# Nanobody designs against a bacterial PIN domain-containing protein

Target, a bacterial PIN domain-containing protein: MKKTDFYILDTKTLISAIILPDSVARKAFDKARISGQIVVSKETLDEFNGVLVRPKFDKYIPLDLRLEIIEEFEFVVKHISPKYTITDCRDEKDNKFLELALTVKAKAIITGDKDLLTLNPYHDILIINANEFLLTN

Starting nanobody (both chains numbered sequentially): QVQLVESGGGLVQPRGSLRLSCAASGFISSISIMSWYRQAPGKEREMVSTILRYFKSTNYSDSVKGRFTISRDNAKNTVYLHMNSLKPEDTAVYYCNARARGDSPWGQGTQVTVSS

Modelled complex:
């Protein structure tokens, strides 16, 4: 039996995947769901939910539908309580992705954030953008 | 509020097939996730299958994978459960559930009996 691969998408990549269904971010999101399991922590999920409900996205998707998307997202992802406290990322808000990734021994963090990308590889965890992820096997 | 009505249950022979329907009405614009559950006598209610509106994903319990298929007709606000290769162990009351904003209604259930 093959071990389940765990993937983490940062908040900006998740928002892009939802708002722009034809985007590279959405293709990466779909690939991660098909080839493995997307994981979240309370902290990463709270950030995603808080951003997705902002009025600036009204022009893309009505709020009522975005709230339904939040419910579906919470249903399809695996919820993890991180075991570590990490301060390795220059932007402290991004350390939560590293904490989650180490906890589950994630295969990859999918992000466009340069502060995270400069840490690649983080232990045995890839930190790559959506285009790079789409090229992986 | 959302109302759910199941139909299509009945008595069927082993290895037979049956199609269940769950029609939604009321405040249906708030529905995103629809599921089938079942409860056999003396057992707890268990998930059978789930279908998502936005992500269009389907999930199945291990006991029904490869035999049951969930589908959704958004125009009719109806979810179907196509059950093939039925076994006596599939005998249960089948319930439809919806996740809607601020509510999680259930249908009244439809009996499926697979003769032994």
């Amino acid at each position: 039996m093959k071990k389940t691969d765990f993937y983490i998408l940062d908040t900006k990549t998740l928002i892009s995947a939802i708002i722009l269904p034809d985007s590279v971010a959405r293709k990466a999101f779909d690939k991660a769901r098909i080839s493995g399991q997307i994981v979240v922590s309370k902290e990463t999920l709270d950030e995603f939910n808080g951003v997705l409900v902002r009025p600036k996205f009204d022009k893309y998707i009505p709020l009522d539908l975005r709230l339904e998307i939040i419910e579906e997202f919470e249903f399809v992802v695996k919820h993890i309580s991180p075991k570590y406290t990490i301060t390795d990322c220059r932007d402290e808000k991004d350390n939560k992705f590293l904490e989650l990734a180490l906890t589950v021994k994630a295969k990859a963090i999918i992000t466009g954030d340069k502060d995270l990308l400069t840490l690649n590889p983080y232990h045995d965890i890839l930190i790559i953008n959506a285009n790079e992820f789409l090229l992986t096997n | 509020q959302v109302q759910l009505v199941e139909s299509g249950g009945g008595l069927v022979q082993p290895r037979g097939s049956l199609r269940l329907s769950c029609a939604a009405s009321g405040f249906i614009s708030s529905i995103s996730i629809m599921s089938w559950y079942r409860q056999a006598p003396g057992k707890e209610r268990e998930m059978v299958s789930t279908i998502l509106r936005y992500f269009k994903s389907t999930n199945y319990s291990d006991s029904v994978k490869g035999r049951f298929t969930i589908s959704r007709d958004n125009a009719k606000n109806t979810v179907y459960l196509h059950m093939n290769s039925l076994k006596p162990e599939d005998t249960a009351v089948y319930y439809c559930n919806a996740r809607a904003r601020g509510d999680s209604p259930w249908g009244q259930g439809t009996q499926v009996t697979v003769s032994s």

All structures and binding changes described here were computed, and none was measured experimentally.

## I28T and Y54I

Combining I28T with Y54I left predicted binding about level with the starting nanobody, which remained the template. In CDR2, Y54 had hydrogen-bonded to target R26 and the backbone of target I18. Isoleucine gave up those bonds and lay against target L65, E68, I69 and E72, so nonpolar contact may have compensated. Position 28 in CDR1 had no lasting target contact in either form.

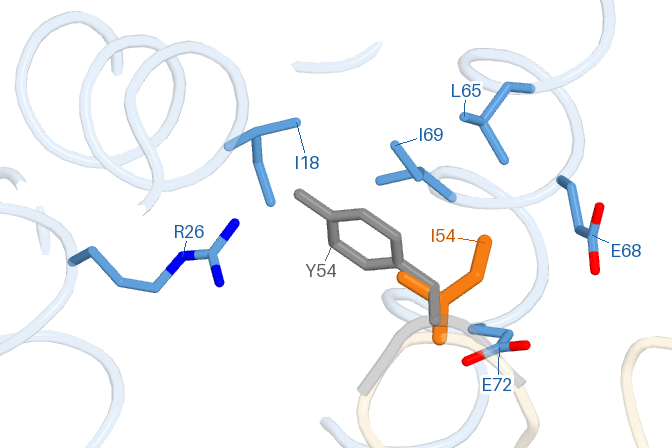
Y54I near target I18, R26, L65, E68, I69 and E72, with the old side chain gray, the new one orange and target residues blue. Throughout, dashed lines are the polar contacts of just the one model drawn; the discussion ignores those that don't recur across predictions.

## S29A and F55P

The design with S29A and F55P was predicted to bind far worse and was dropped. The nanobody could not be placed reliably, leaving its new contacts unknown. S29 in CDR1 had only grazed target E68, whereas F55 in CDR2 had nestled among target I18, F29, E72 and F73. Proline removes both the aromatic ring and the backbone NH, making it the likelier cause.

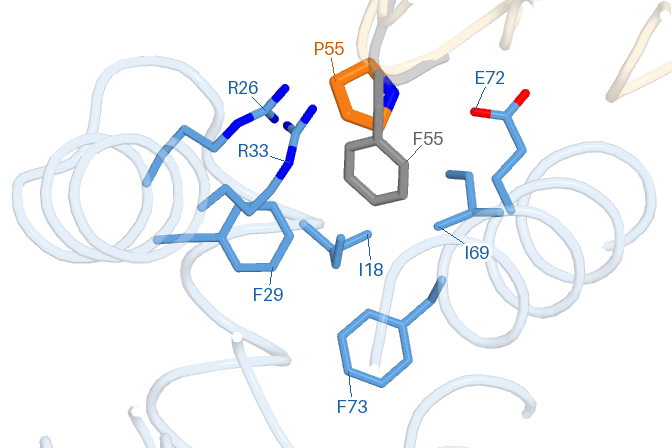
F55P laid onto the earlier design's pose, with target I18, F29, E72 and F73.

## R53N and Y54F

R53N with Y54F made little difference to predicted affinity, and the template stayed. Asparagine lost the salt bridge from binder position 53 to target E68. Phenylalanine lacked the tyrosine's hydrogen-bonding hydroxyl but rested against target I18 and I69. Both positions kept their backbone hydrogen bonds to target E72, which suggested that the polar side-chain bonds were dispensable in this template.

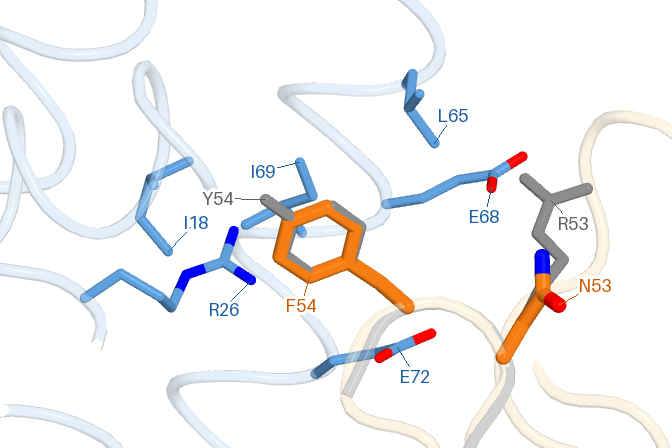
R53N and Y54F beside target I18, R26, E68, I69 and E72.

## S29K and R53K

S29K and R53K gave a predicted gain, and this design became the template. Lysine at 53 preserved the salt bridge to target E68 and the backbone bond to E72, while K29 found no stable partner. Binder F55 newly reached target V76. A small adjustment of CDR2, or extra positive charge near this acidic helix, may have helped, but neither mutation was tested alone.

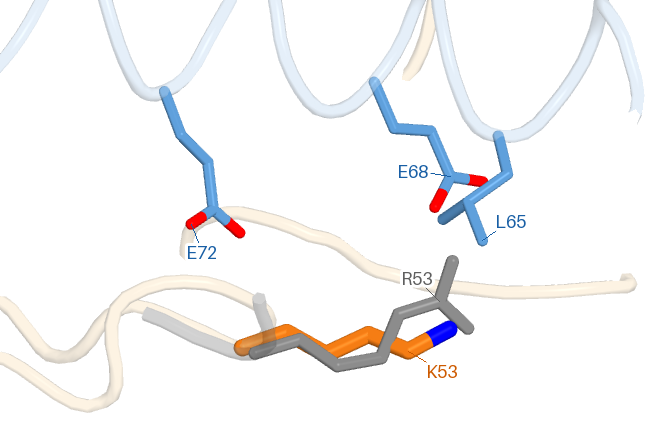
R53K with target L65, E68 and E72.

## I28T, Y54V and S57E

Together, I28T, Y54V and S57E were expected to enhance affinity, and all three were carried forward. At CDR2 position 57, a hydrogen bond to target R33 became a salt bridge, a plausible source of the gain. Valine at 54 traded the tyrosine's side-chain hydrogen bonds for a compact fit against target L65, I69 and E72. T28 made no persistent contact, and binder F55 lost touch with target I18.

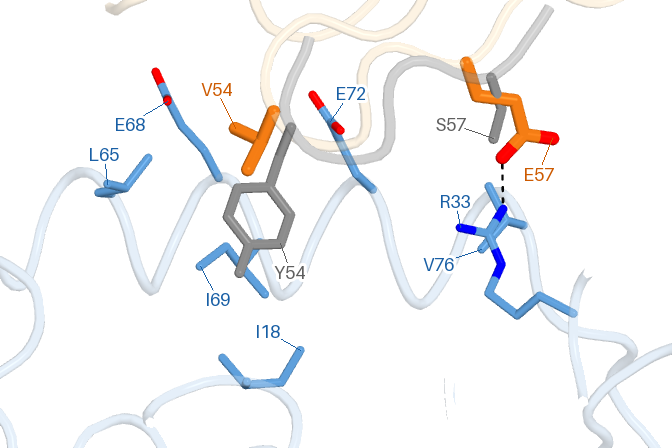
Y54V and S57E with target R33, L65, I69 and E72.

## K53N and E57A

Introducing K53N and E57A caused a large predicted loss, so neither was kept. N53 still hydrogen-bonded to target E68, but without a charge, and A57 merely brushed target R33 and V76. Binder S32 also switched its hydrogen bond from target E72 to E71. Asparagine at 53 had been tolerated earlier, which pointed to the missing R33 salt bridge, or to the loss of both bridges at once.

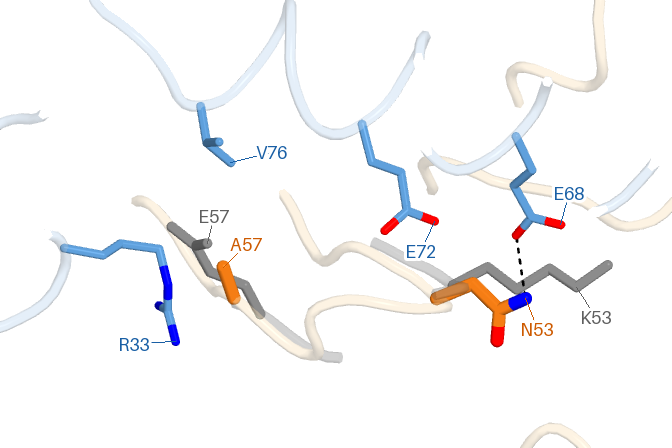
K53N and E57A with target R33, E68, E72 and V76.

## L52I and R101M

With L52I and R101M, predicted binding was essentially unchanged, and the template was retained. Isoleucine at 52 covered target E72 and F75 as leucine had. In CDR3, methionine gave up R101's salt bridge to target D64, kept its contact with L67 and its backbone bond to E71, and added contact with E68. Binder R99 also settled against target F75. The D64 bridge therefore seemed replaceable.

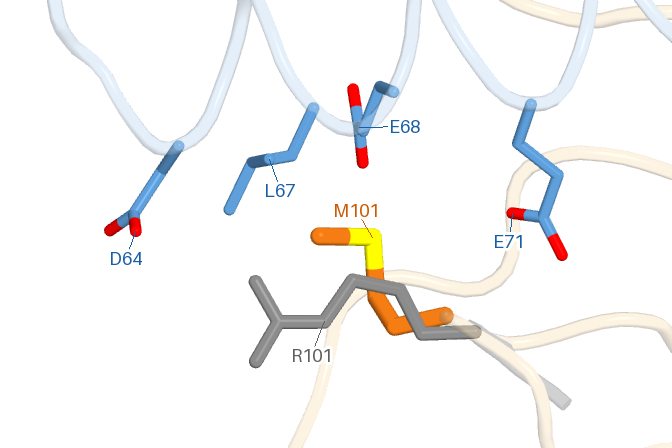
R101M with target D64, L67, E68 and E71.

## L52Y and F55L

L52Y plus F55L was predicted to diminish binding sharply and was discarded. Tyrosine at 52 extended to target V76, but leucine at 55 lost target F73 and V76, keeping only E72. Binder T50 came away from target F75, and binder E57 sat close to the like-charged target D30. Moving the aromatic bulk from 55 to 52 apparently disturbed the fit of CDR2.

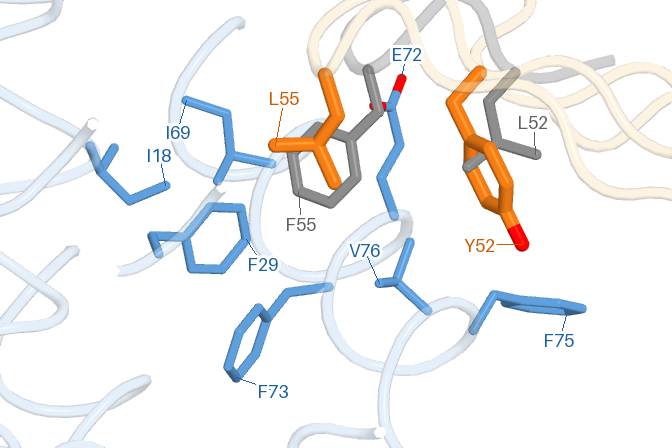
L52Y and F55L with target E72, F73, F75 and V76.

## M34Y and R101G

The design carrying M34Y and R101G was predicted to bind better and became the new template. Glycine shed R101's interactions with target D64 and L67 and only skimmed E71. Position 34 in CDR1 had no sustained target contact before or after. Binder R99 gained contact with target F75, but it had also done so in designs that did not improve. The contacts did not explain this result.

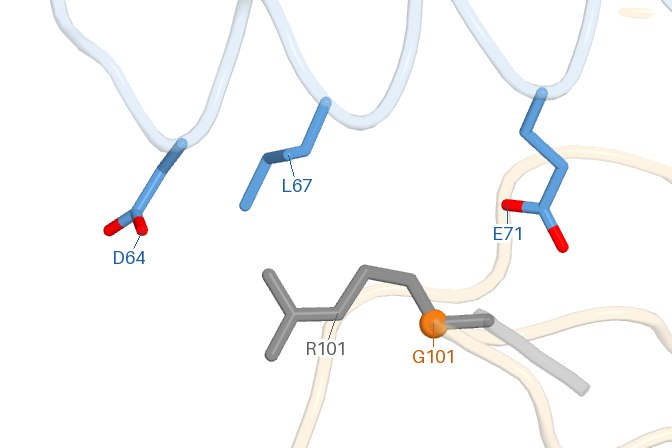
R101G with target D64, L67 and E71.

## T50L and F55M

A large predicted loss followed T50L and F55M, and both were set aside. Leucine at CDR2 position 50 added target V76 to its contact with F75, while binder L52 shifted from F75 to V76. Methionine at 55 reached target F29 but left F73 and V76. Binder S30 also lost its hydrogen bond to target E68. A flexible chain may have been a poor substitute for the flat ring, although crowding by L50 could have contributed.

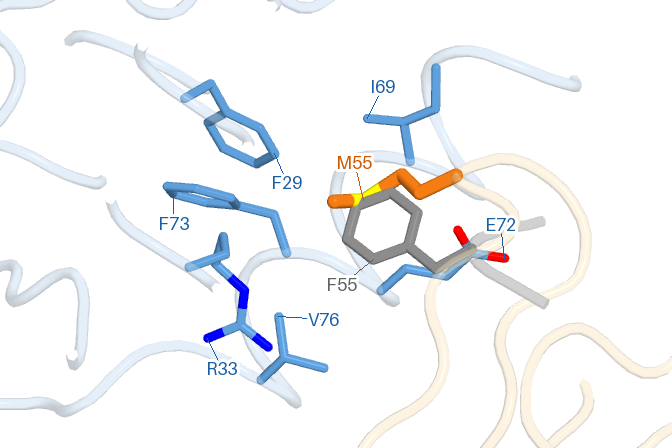
F55M with target F29, E72, F73 and V76.

## S30N and F55I

S30N and F55I were expected to reduce affinity greatly, leaving the template in place. In CDR1, asparagine maintained the serine's hydrogen bond to target E68. Isoleucine at 55 held on to target E72 but lost F73 and V76. Because the other contacts were preserved, this design gave the clearest hint that hydrophobicity alone was insufficient at 55 and that the ring's shape and reach mattered.

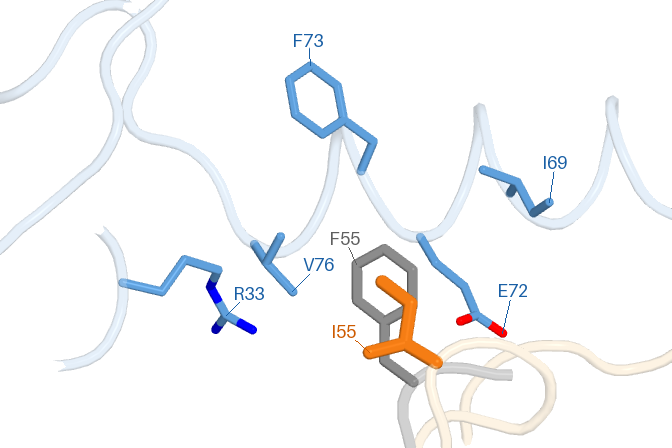
F55I with target E72, F73 and V76.

## S32R and L52A

The nanobody with S32R and L52A was predicted to bind much worse and was not pursued. No dependable binding arrangement emerged. In the template, CDR1 residue S32 had hydrogen-bonded to target E72, and L52 had covered target E72 and F75. Arginine may have been too bulky despite its complementary charge, and alanine may have left a gap.

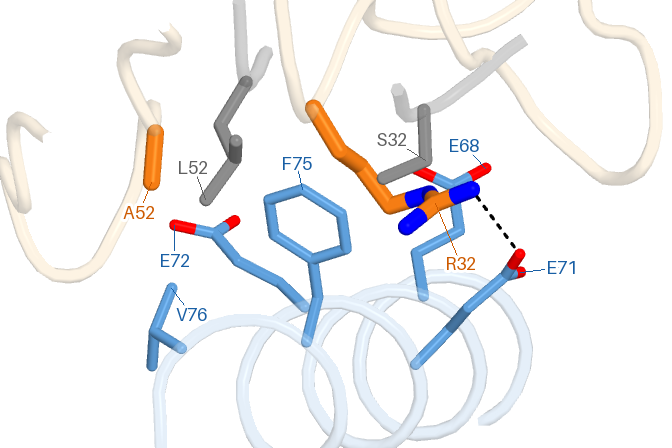
S32R and L52A with target E68, E71, E72 and F75.

## V54F, E57A and A100P

V54F, E57A and A100P produced a predicted loss, so the template stood. Phenylalanine at 54 moved from target L65 toward I18 and I69, which binder F55 now also touched. A57 forfeited the salt bridge to target R33, P100 in CDR3 lost a faint contact with target E71, and binder S30 no longer bonded to target E68. Phenylalanine at 54 had been tolerated before, whereas both designs with E57A lost ground, again implicating the R33 bridge.

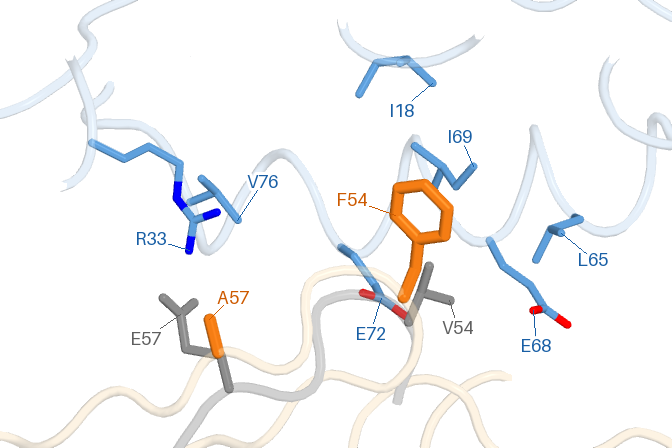
V54F and E57A with target I18, R33, L65 and I69.

## F55L and E57R

Pairing F55L with E57R was predicted to diminish binding severely, and neither mutation was adopted. Leucine again lacked contact with target F73 and V76. Arginine at 57 formed a salt bridge with target D30, but placed its positive charge near target R26 and R33. Binder L52 also slipped from target F75 to V76. Charge repulsion probably compounded the loss of the ring.

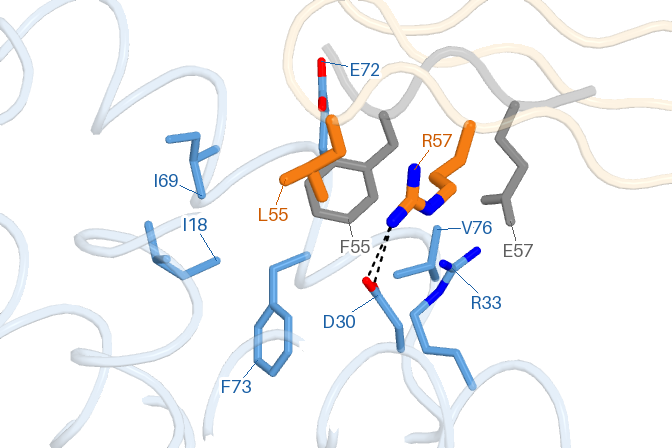
F55L and E57R with target D30, R33, F73 and V76.

## F55Y and E57D

F55Y with E57D resulted in a large predicted loss and was not carried forward. Aspartate preserved the salt bridge to target R33. Tyrosine touched target F29 and E72 but lost F73 and V76, and binder L52 left target F75. The added hydroxyl may have suited this nonpolar site poorly, or the shorter acid may have pulled CDR2 out of position.

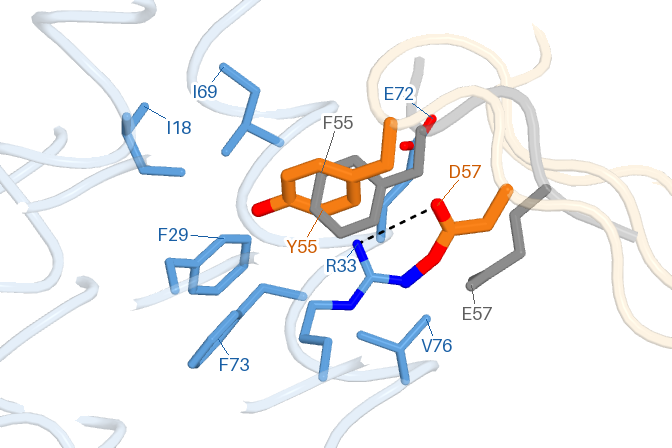
F55Y and E57D with target F29, R33, E72, F73 and V76.

## The best design and what the predictions favored

The best design carried I28T, S29K, M34Y, R53K, Y54V, S57E and R101G. It was predicted to bind far better than the starting nanobody, with a confidently modelled interface.

Final nanobody: QVQLVESGGGLVQPRGSLRLSCAASGFTKSISIYSWYRQAPGKEREMVSTILKVFKETNYSDSVKGRFTISRDNAKNTVYLHMNSLKPEDTAVYYCNARAGGDSPWGQGTQVTVSS

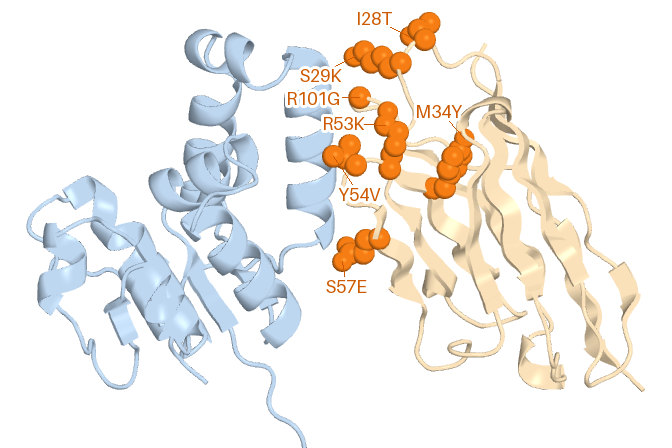
The final complex, with the target pale blue, the binder pale orange and side chains that differ from the start as orange spheres.

The predictions favored a binder that held the target's helical surface mainly through CDR2, with the backbone of positions 53 to 55 hydrogen-bonded to target E72. Phenylalanine was preferred at 55, against target F73 and V76. Every design with proline, leucine, methionine, isoleucine or tyrosine there was predicted to bind far worse, although each carried another mutation too.

Binder I33, T50, L52 and R99 covered target F75, with a medium aliphatic side chain, leucine or isoleucine, suiting position 52. Glutamate at 57 paired with target R33 and lysine at 53 with target E68, while serines at 30 and 32 supplied hydrogen bonds to target E68 and E72. Position 54 accepted several hydrophobic side chains, and 101 needed none.

The predictions argued chiefly against replacing F55 or neutralizing or reversing the charge at 57. More tentatively, they disfavored bulkier residues at 32 and 50 and large changes of size at 52.